Student: The target is a RhuM family protein from Dialister: IMTIEKVHEQRIKERRKMEHNINDTDDIVEKMRLLVADGTIWLTQKEIAELFQTTKQSIGMHIRFILKHGELDESVVVSYRLADRKQGTMQGKLQVRKTAHYNSDMVLAVARRVCSPRGRQFRRYDTAVLKEYLGRRFCQG

The starting design is an 80-residue minibinder: MSREELERRERELLEAYERLSEGIAVLDRRIMEAERRGAEGDPEEARRIKRALLAAQGPLFKRMAMVEDELERVRRELAR

How does it sit?

Tutor: Every structure and outcome here is a computer prediction, not a measurement. I'll mark the target's residues as such; the rest are the binder's. On helix 1, Asp28 hydrogen-bonds to target Thr54, Thr55 and Ser58, while Tyr17 reaches target His62. Ile24 joins Phe61 and Met64 of helix 2 around target Met61. Further along, helix 2 lies against target Phe65 and forms salt bridges with target Arg64 and Lys68.

Student: What does the substitution Q57R do? Gln57 only grazes target Gln57.

Tutor: It is expected to hurt badly, leaving no reliable pose. So faint a contact doesn't explain why.

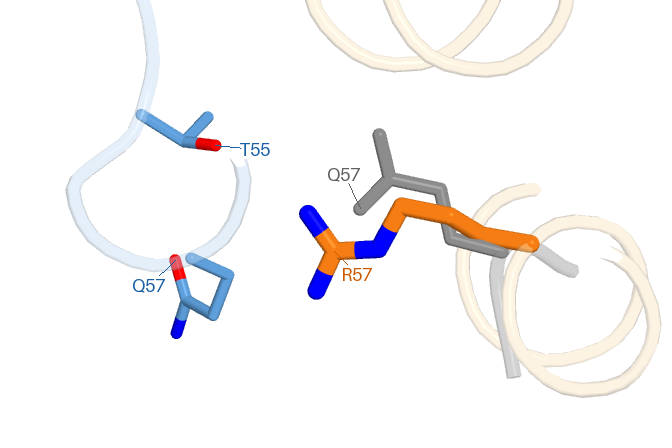
Q57R near target Thr55 and Gln57, with the old side chain gray, the new one orange and target residues blue. Here and below, any dashes link polar atoms that lie close in one sampled model; the description keeps to bonds found in a majority of the models.

Student: And E68L+D69L+R75M? Glu68 pairs with target Arg64 and touches target Phe65, Asp69 pairs with target Lys68, and Arg75 brushes target His69.

Tutor: Together they should hurt greatly. No dependable pose emerges, perhaps because hydrophobic side chains cannot replace the salt bridges.

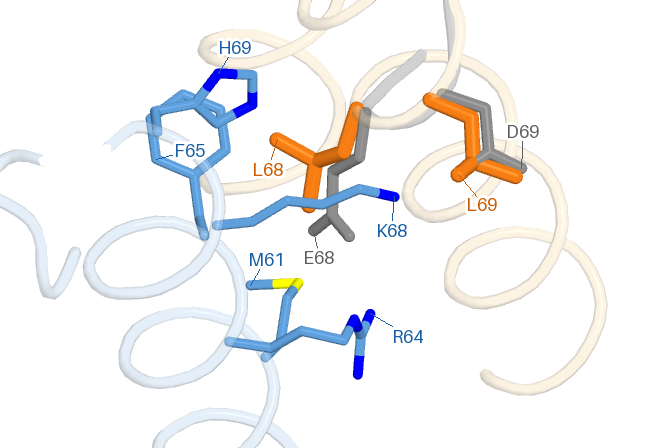
E68L+D69L overlaid on the parent pose, by target Arg64 and Lys68.

Student: What about Y17M+E68Q+E72L? Tyr17 hydrogen-bonds to target His62 and rests on target Phe65; the glutamates pair with target Arg64 and Lys68.

Tutor: This step is expected to hurt. The binder shifts: Met17 has no stable partner, Gln68 touches target Phe65, and Leu72 meets target His69. The lost polar bonds may be responsible.

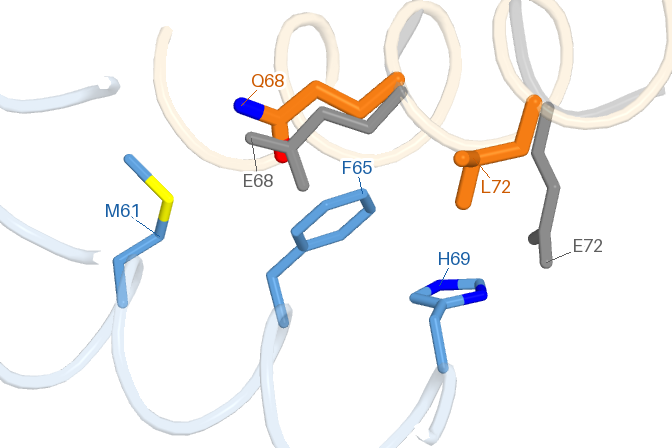
E68Q+E72L by target Phe65 and His69, with the old binder overlaid on the new pose.

Student: And E68K alone, replacing the acid that pairs with target Arg64?

Tutor: Expect it to hurt severely. The binder finds no convincing placement, plausibly because target Arg64 and Lys68 repel lysine.

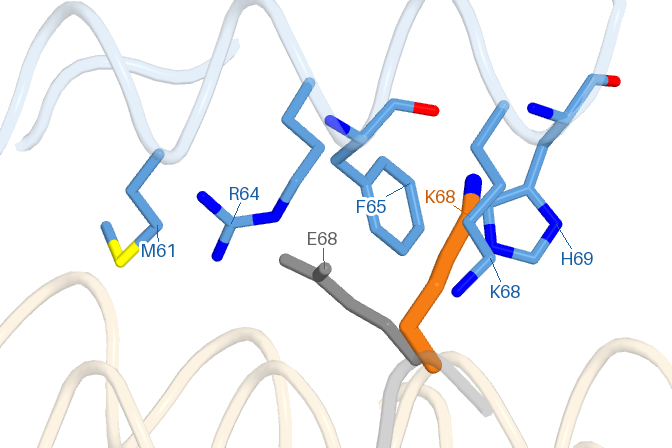
E68K overlaid on the parent pose, by target Arg64 and Lys68.

Student: Y17I replaces the ring touching target His62 and Phe65. What follows?

Tutor: It should hurt, and the pose becomes uncertain. Isoleucine probably cannot reproduce tyrosine's reach, and it lacks the hydroxyl.

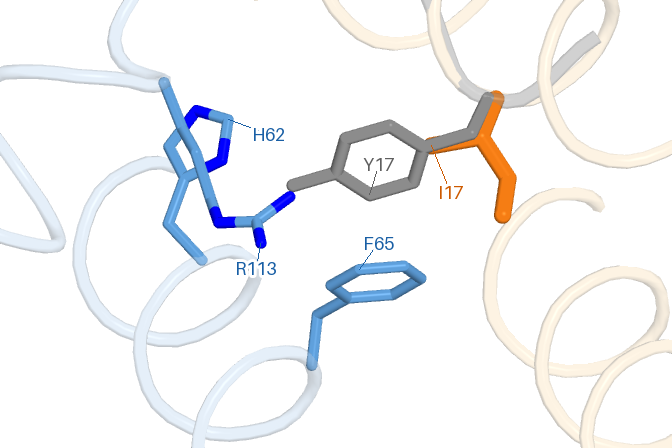
Y17I overlaid on the parent pose, by target His62 and Phe65.

Student: And S21M? Ser21 skims target Met61, His62 and Cys115.

Tutor: That is expected to hurt a lot, with no trustworthy pose. A longer side chain may crowd this spot.

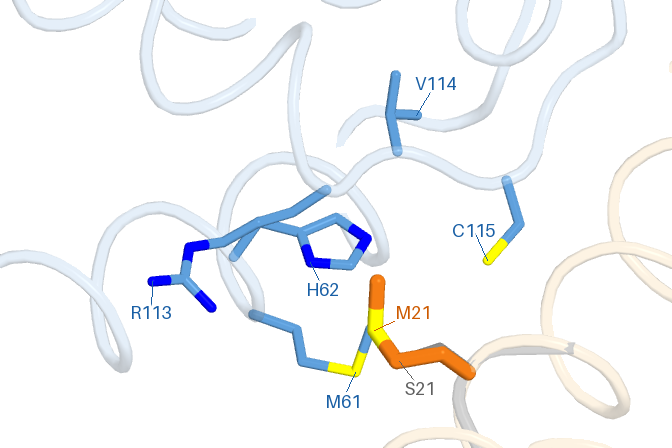
S21M overlaid on the parent pose, by target Met61, His62 and Cys115.

Student: What of R29Q? Arg29 lies against target Pro117, near target Arg120.

Tutor: It is expected to help. Gln29 keeps the proline contact and hydrogen-bonds to the backbone of target Gln53. That bond and relief from charge repulsion likely both contribute. This becomes the parent sequence, on which further steps build.

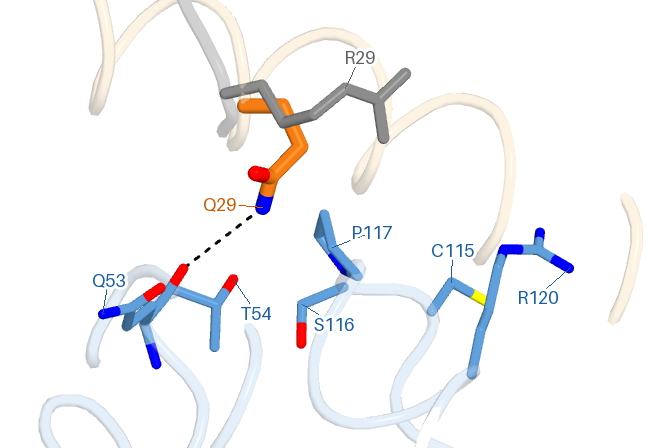
R29Q beside target Gln53, Pro117 and Arg120.

Student: How does Y17D fare, at the tyrosine contacting target His62 and Phe65?

Tutor: It should hurt heavily here. No reliable pose remains, perhaps because the ring's packing and hydrogen bond go uncompensated.

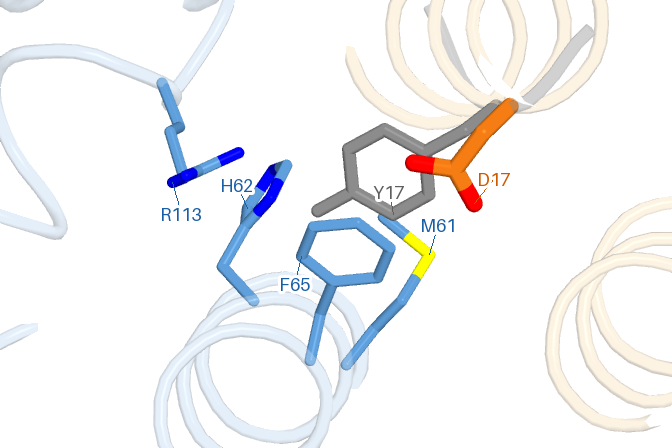
Y17D overlaid on the parent pose, by target His62, Phe65 and Arg113.

Student: And M32L? Met32 rests against target Gln53 and Thr54.

Tutor: This is expected to help, and it joins the parent sequence. Leu32 touches the same residues, so contacts don't explain the gain; its lower flexibility might.

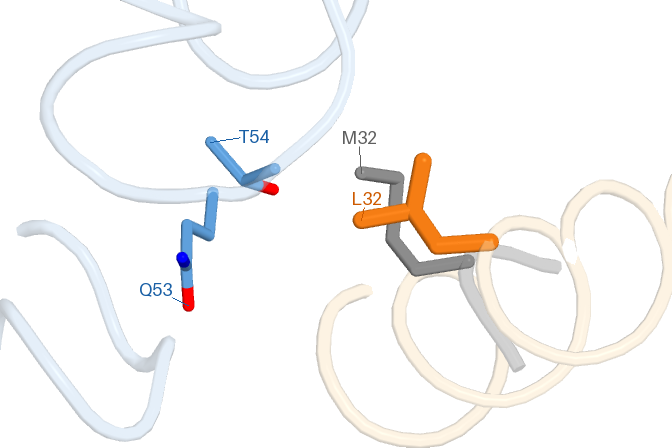
M32L beside target Gln53 and Thr54.

Student: Take L14D+S21W+E68L. Leu14 grazes target Phe65, Ser21 skims target His62 and its neighbors, and Glu68 now just leans on target Phe65.

Tutor: The combination should hurt. Trp21 contacts target Ser58, Met61, His62 and Cys115, and Leu68 target Met61 and Phe65, while Asp14 holds nothing steadily. But Tyr17 loses target His62 and Ile24 loses target Met61, suggesting that added bulk displaces existing contacts.

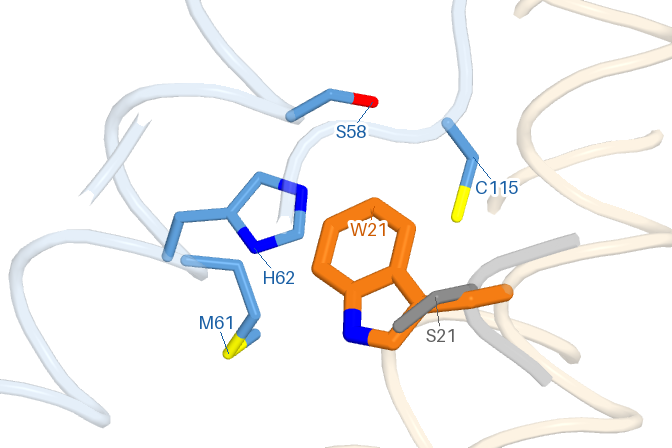
S21W among target Ser58, Met61, His62 and Cys115.

Student: What about E68W, at that same contact with target Phe65?

Tutor: It is expected to hurt sharply. The binder shifts, Trp68 meets target Arg113, and Tyr17 loses target His62 and Phe65. Tryptophan is probably too large for the original arrangement.

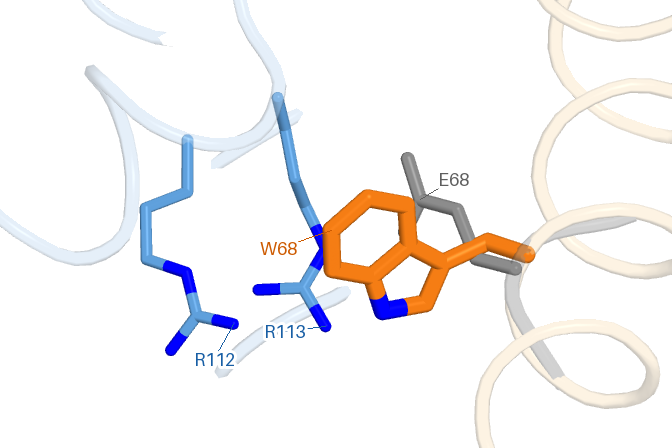
E68W by target Arg112 and Arg113, with the old binder overlaid on the new pose.

Student: And E22S+L32R+E68D? Glu22 brushes target Cys115 and Arg120, Leu32 touches target Gln53 and Thr54, and Glu68 target Phe65.

Tutor: These should hurt greatly. Ser22 still brushes target Cys115, Arg32 takes over Gln29's bond to target Gln53, and Asp68 pairs with target Arg64. The new bonds may not repay the packing lost on target Thr54 and Phe65.

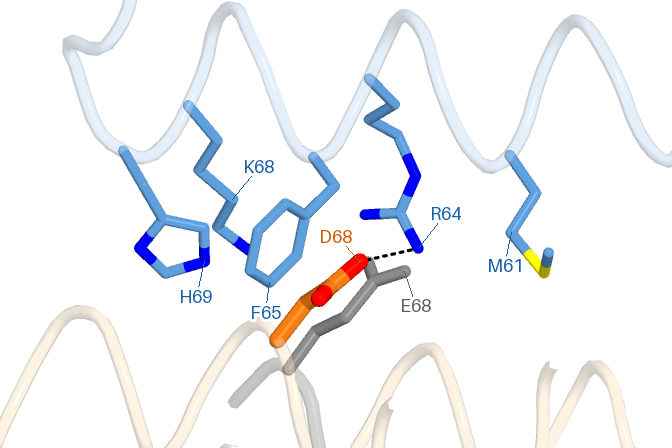
E68D beside target Arg64, Phe65 and Lys68.

Student: How about E22K+D69F+L71V? Glu22 lies near target Arg120, Asp69 pairs with target Lys68, and Leu71 sits against target Phe65 and His69.

Tutor: Expect them to hurt badly. The binder docks differently, with Lys22 on target His69, Phe69 unengaged and Val71 grazing target Gln57 and Met61. Losing both salt bridge and leucine packing may unseat helix 2.

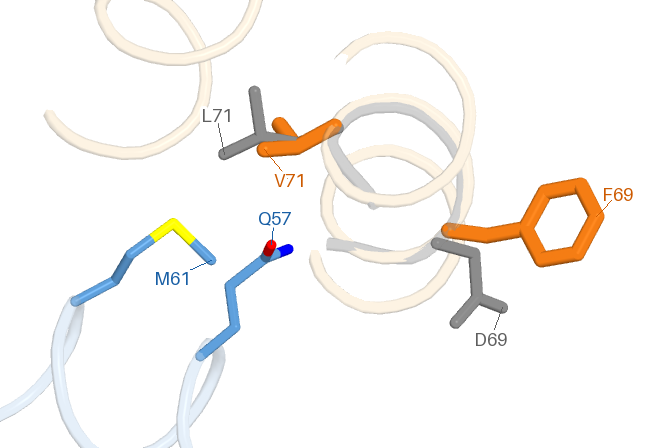
D69F+L71V with target Gln57 and Met61, the old binder overlaid on the new pose.

Student: And A25L+E68D+D69I? The old residues meet target Cys115, Phe65 and Lys68, respectively.

Tutor: This step should hurt severely, and no clear pose results. Crowding at position 25 or the missing Asp69 salt bridge could contribute, but neither is isolated.

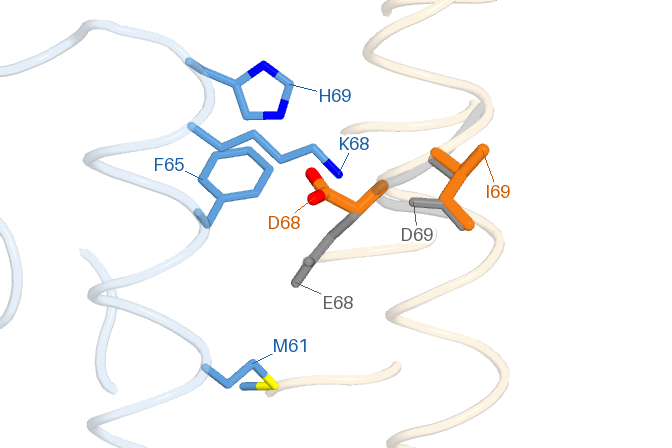
E68D+D69I overlaid on the parent pose, by target Phe65 and Lys68.

Student: What does S21D do, where serine lightly touches target Met61, His62 and Cys115?

Tutor: It is expected to hurt greatly, leaving the placement unresolved. Partly burying a charge there is probably costly.

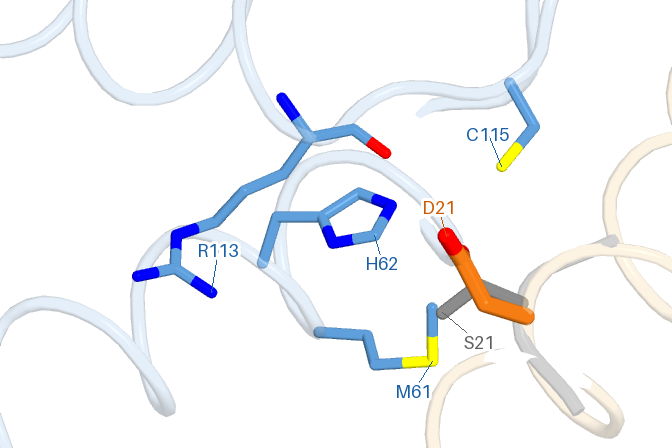
S21D overlaid on the parent pose, by target Met61, His62 and Cys115.

Student: And S21M+A25G+L54E? Ser21 has those light contacts, Ala25 rests on target Cys115, and Leu54 has no lasting partner.

Tutor: They should hurt. Met21 meets target His62 while Tyr17 loses it, Gly25 only grazes target Cys115, and Glu54 stays free. As with tryptophan, bulk at position 21 seems to displace the tyrosine.

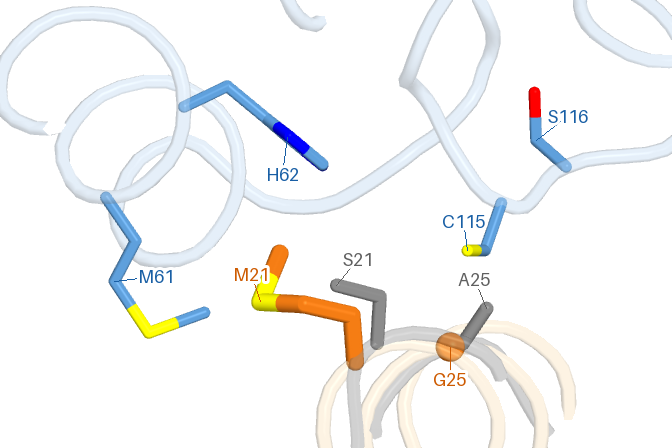
S21M+A25G beside target His62 and Cys115.

Student: Consider Y17F+D28T+Q29E. Tyr17 hydrogen-bonds to target His62, Asp28 to target Thr54, Thr55 and Ser58, and Gln29 to target Gln53.

Tutor: That is expected to hurt heavily, with no credible pose. Disturbing all those hydrogen bonds at once is the likely cause, though the shares can't be separated.

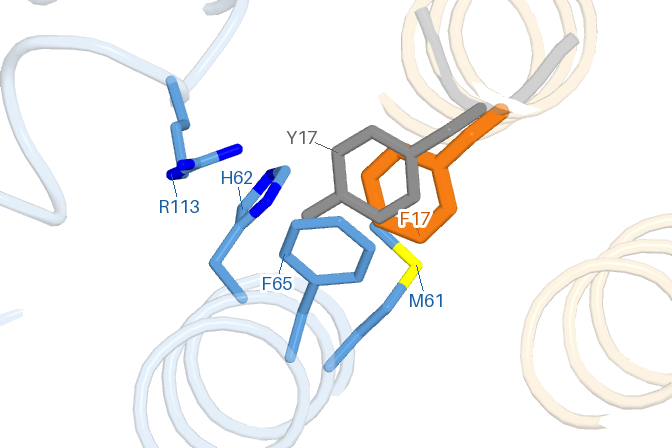
Y17F overlaid on the parent pose, by target His62 and Phe65.

Student: And Y17D+A25G+Q57R? Tyr17 contacts target His62 and Phe65, Ala25 touches target Cys115, and Gln57 has no steady partner.

Tutor: Together they are expected to help, and all enter the parent sequence. Asp17 touches target Phe65 and forms a salt bridge with target Arg113. Arg57 hydrogen-bonds to target Thr55 and Gln57, and Gly25 skims target Cys115. Y17D and Q57R were each unfavorable alone in earlier parents, so context evidently matters. Perhaps glycine lets the binder settle where both can reach their partners, but no single substitution can take the credit.

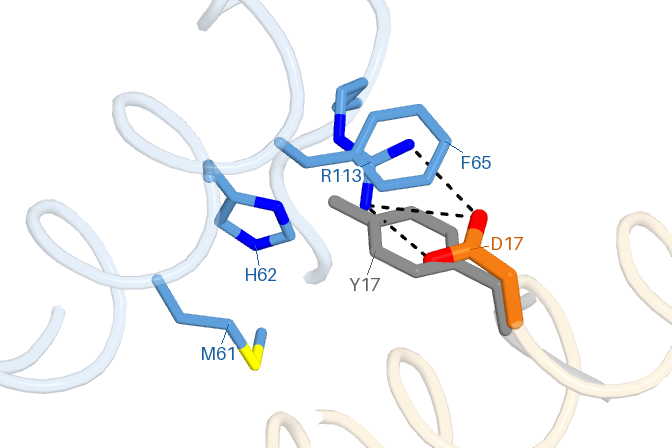
Y17D beside target His62, Phe65 and Arg113.

Student: What about R57K? Arg57 bonds to target Thr55 and Gln57 and lies along the latter.

Tutor: It should hurt a great deal. Lys57 bonds to both and to target Ser58, but loses the packing, and Asp17 loses target Phe65 and Arg113. Arginine's flat, extended tip may position the binder in a way charge alone cannot.

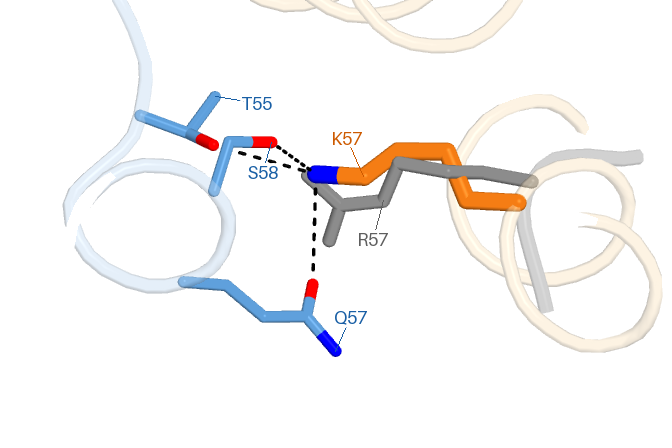
R57K beside target Thr55, Gln57 and Ser58.

Student: Which design comes out best?

Tutor: Y17D+A25G+R29Q+M32L+Q57R is predicted to bind far better than the start, with a confidently modelled interface. Its sequence is: MSREELERRERELLEADERLSEGIGVLDQRILEAERRGAEGDPEEARRIKRALLAARGPLFKRMAMVEDELERVRRELAR

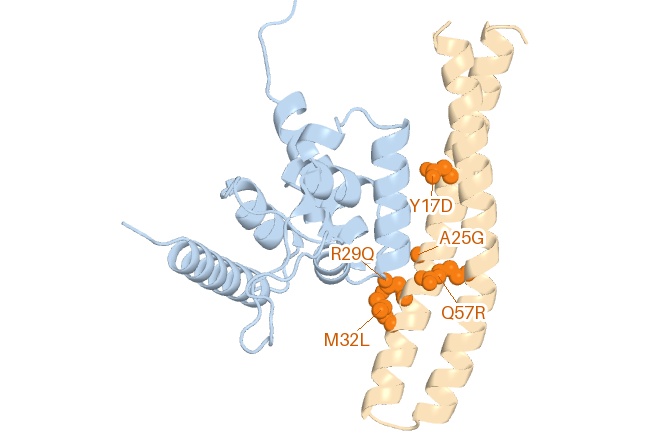
The final complex, with the target pale blue, the binder pale orange and side chains that differ from the start as orange spheres.

Student: So what does this target want from a binder?

Tutor: The predictions favor a hydrophobic center, with Ile24, Phe61 and Met64 around target Met61, and Leu71 on target Phe65 and His69. Beside it, Asp28 and Arg57 supply hydrogen bonds to the target's stretch from Thr54 to Ser58. Neutral Gln29 suits the neighborhood of target Arg120, and Leu32 suits target Thr54. Glu68 belongs against target Phe65, and Asp69 opposite target Lys68. Position 17 favors tyrosine, or aspartate facing target Arg113 when accompanied by Gly25 and Arg57.

They disfavor bulk or negative charge at position 21, lysine or tryptophan at 68, and lysine in place of Arg57. They also caution against gaining new contacts at the expense of established ones.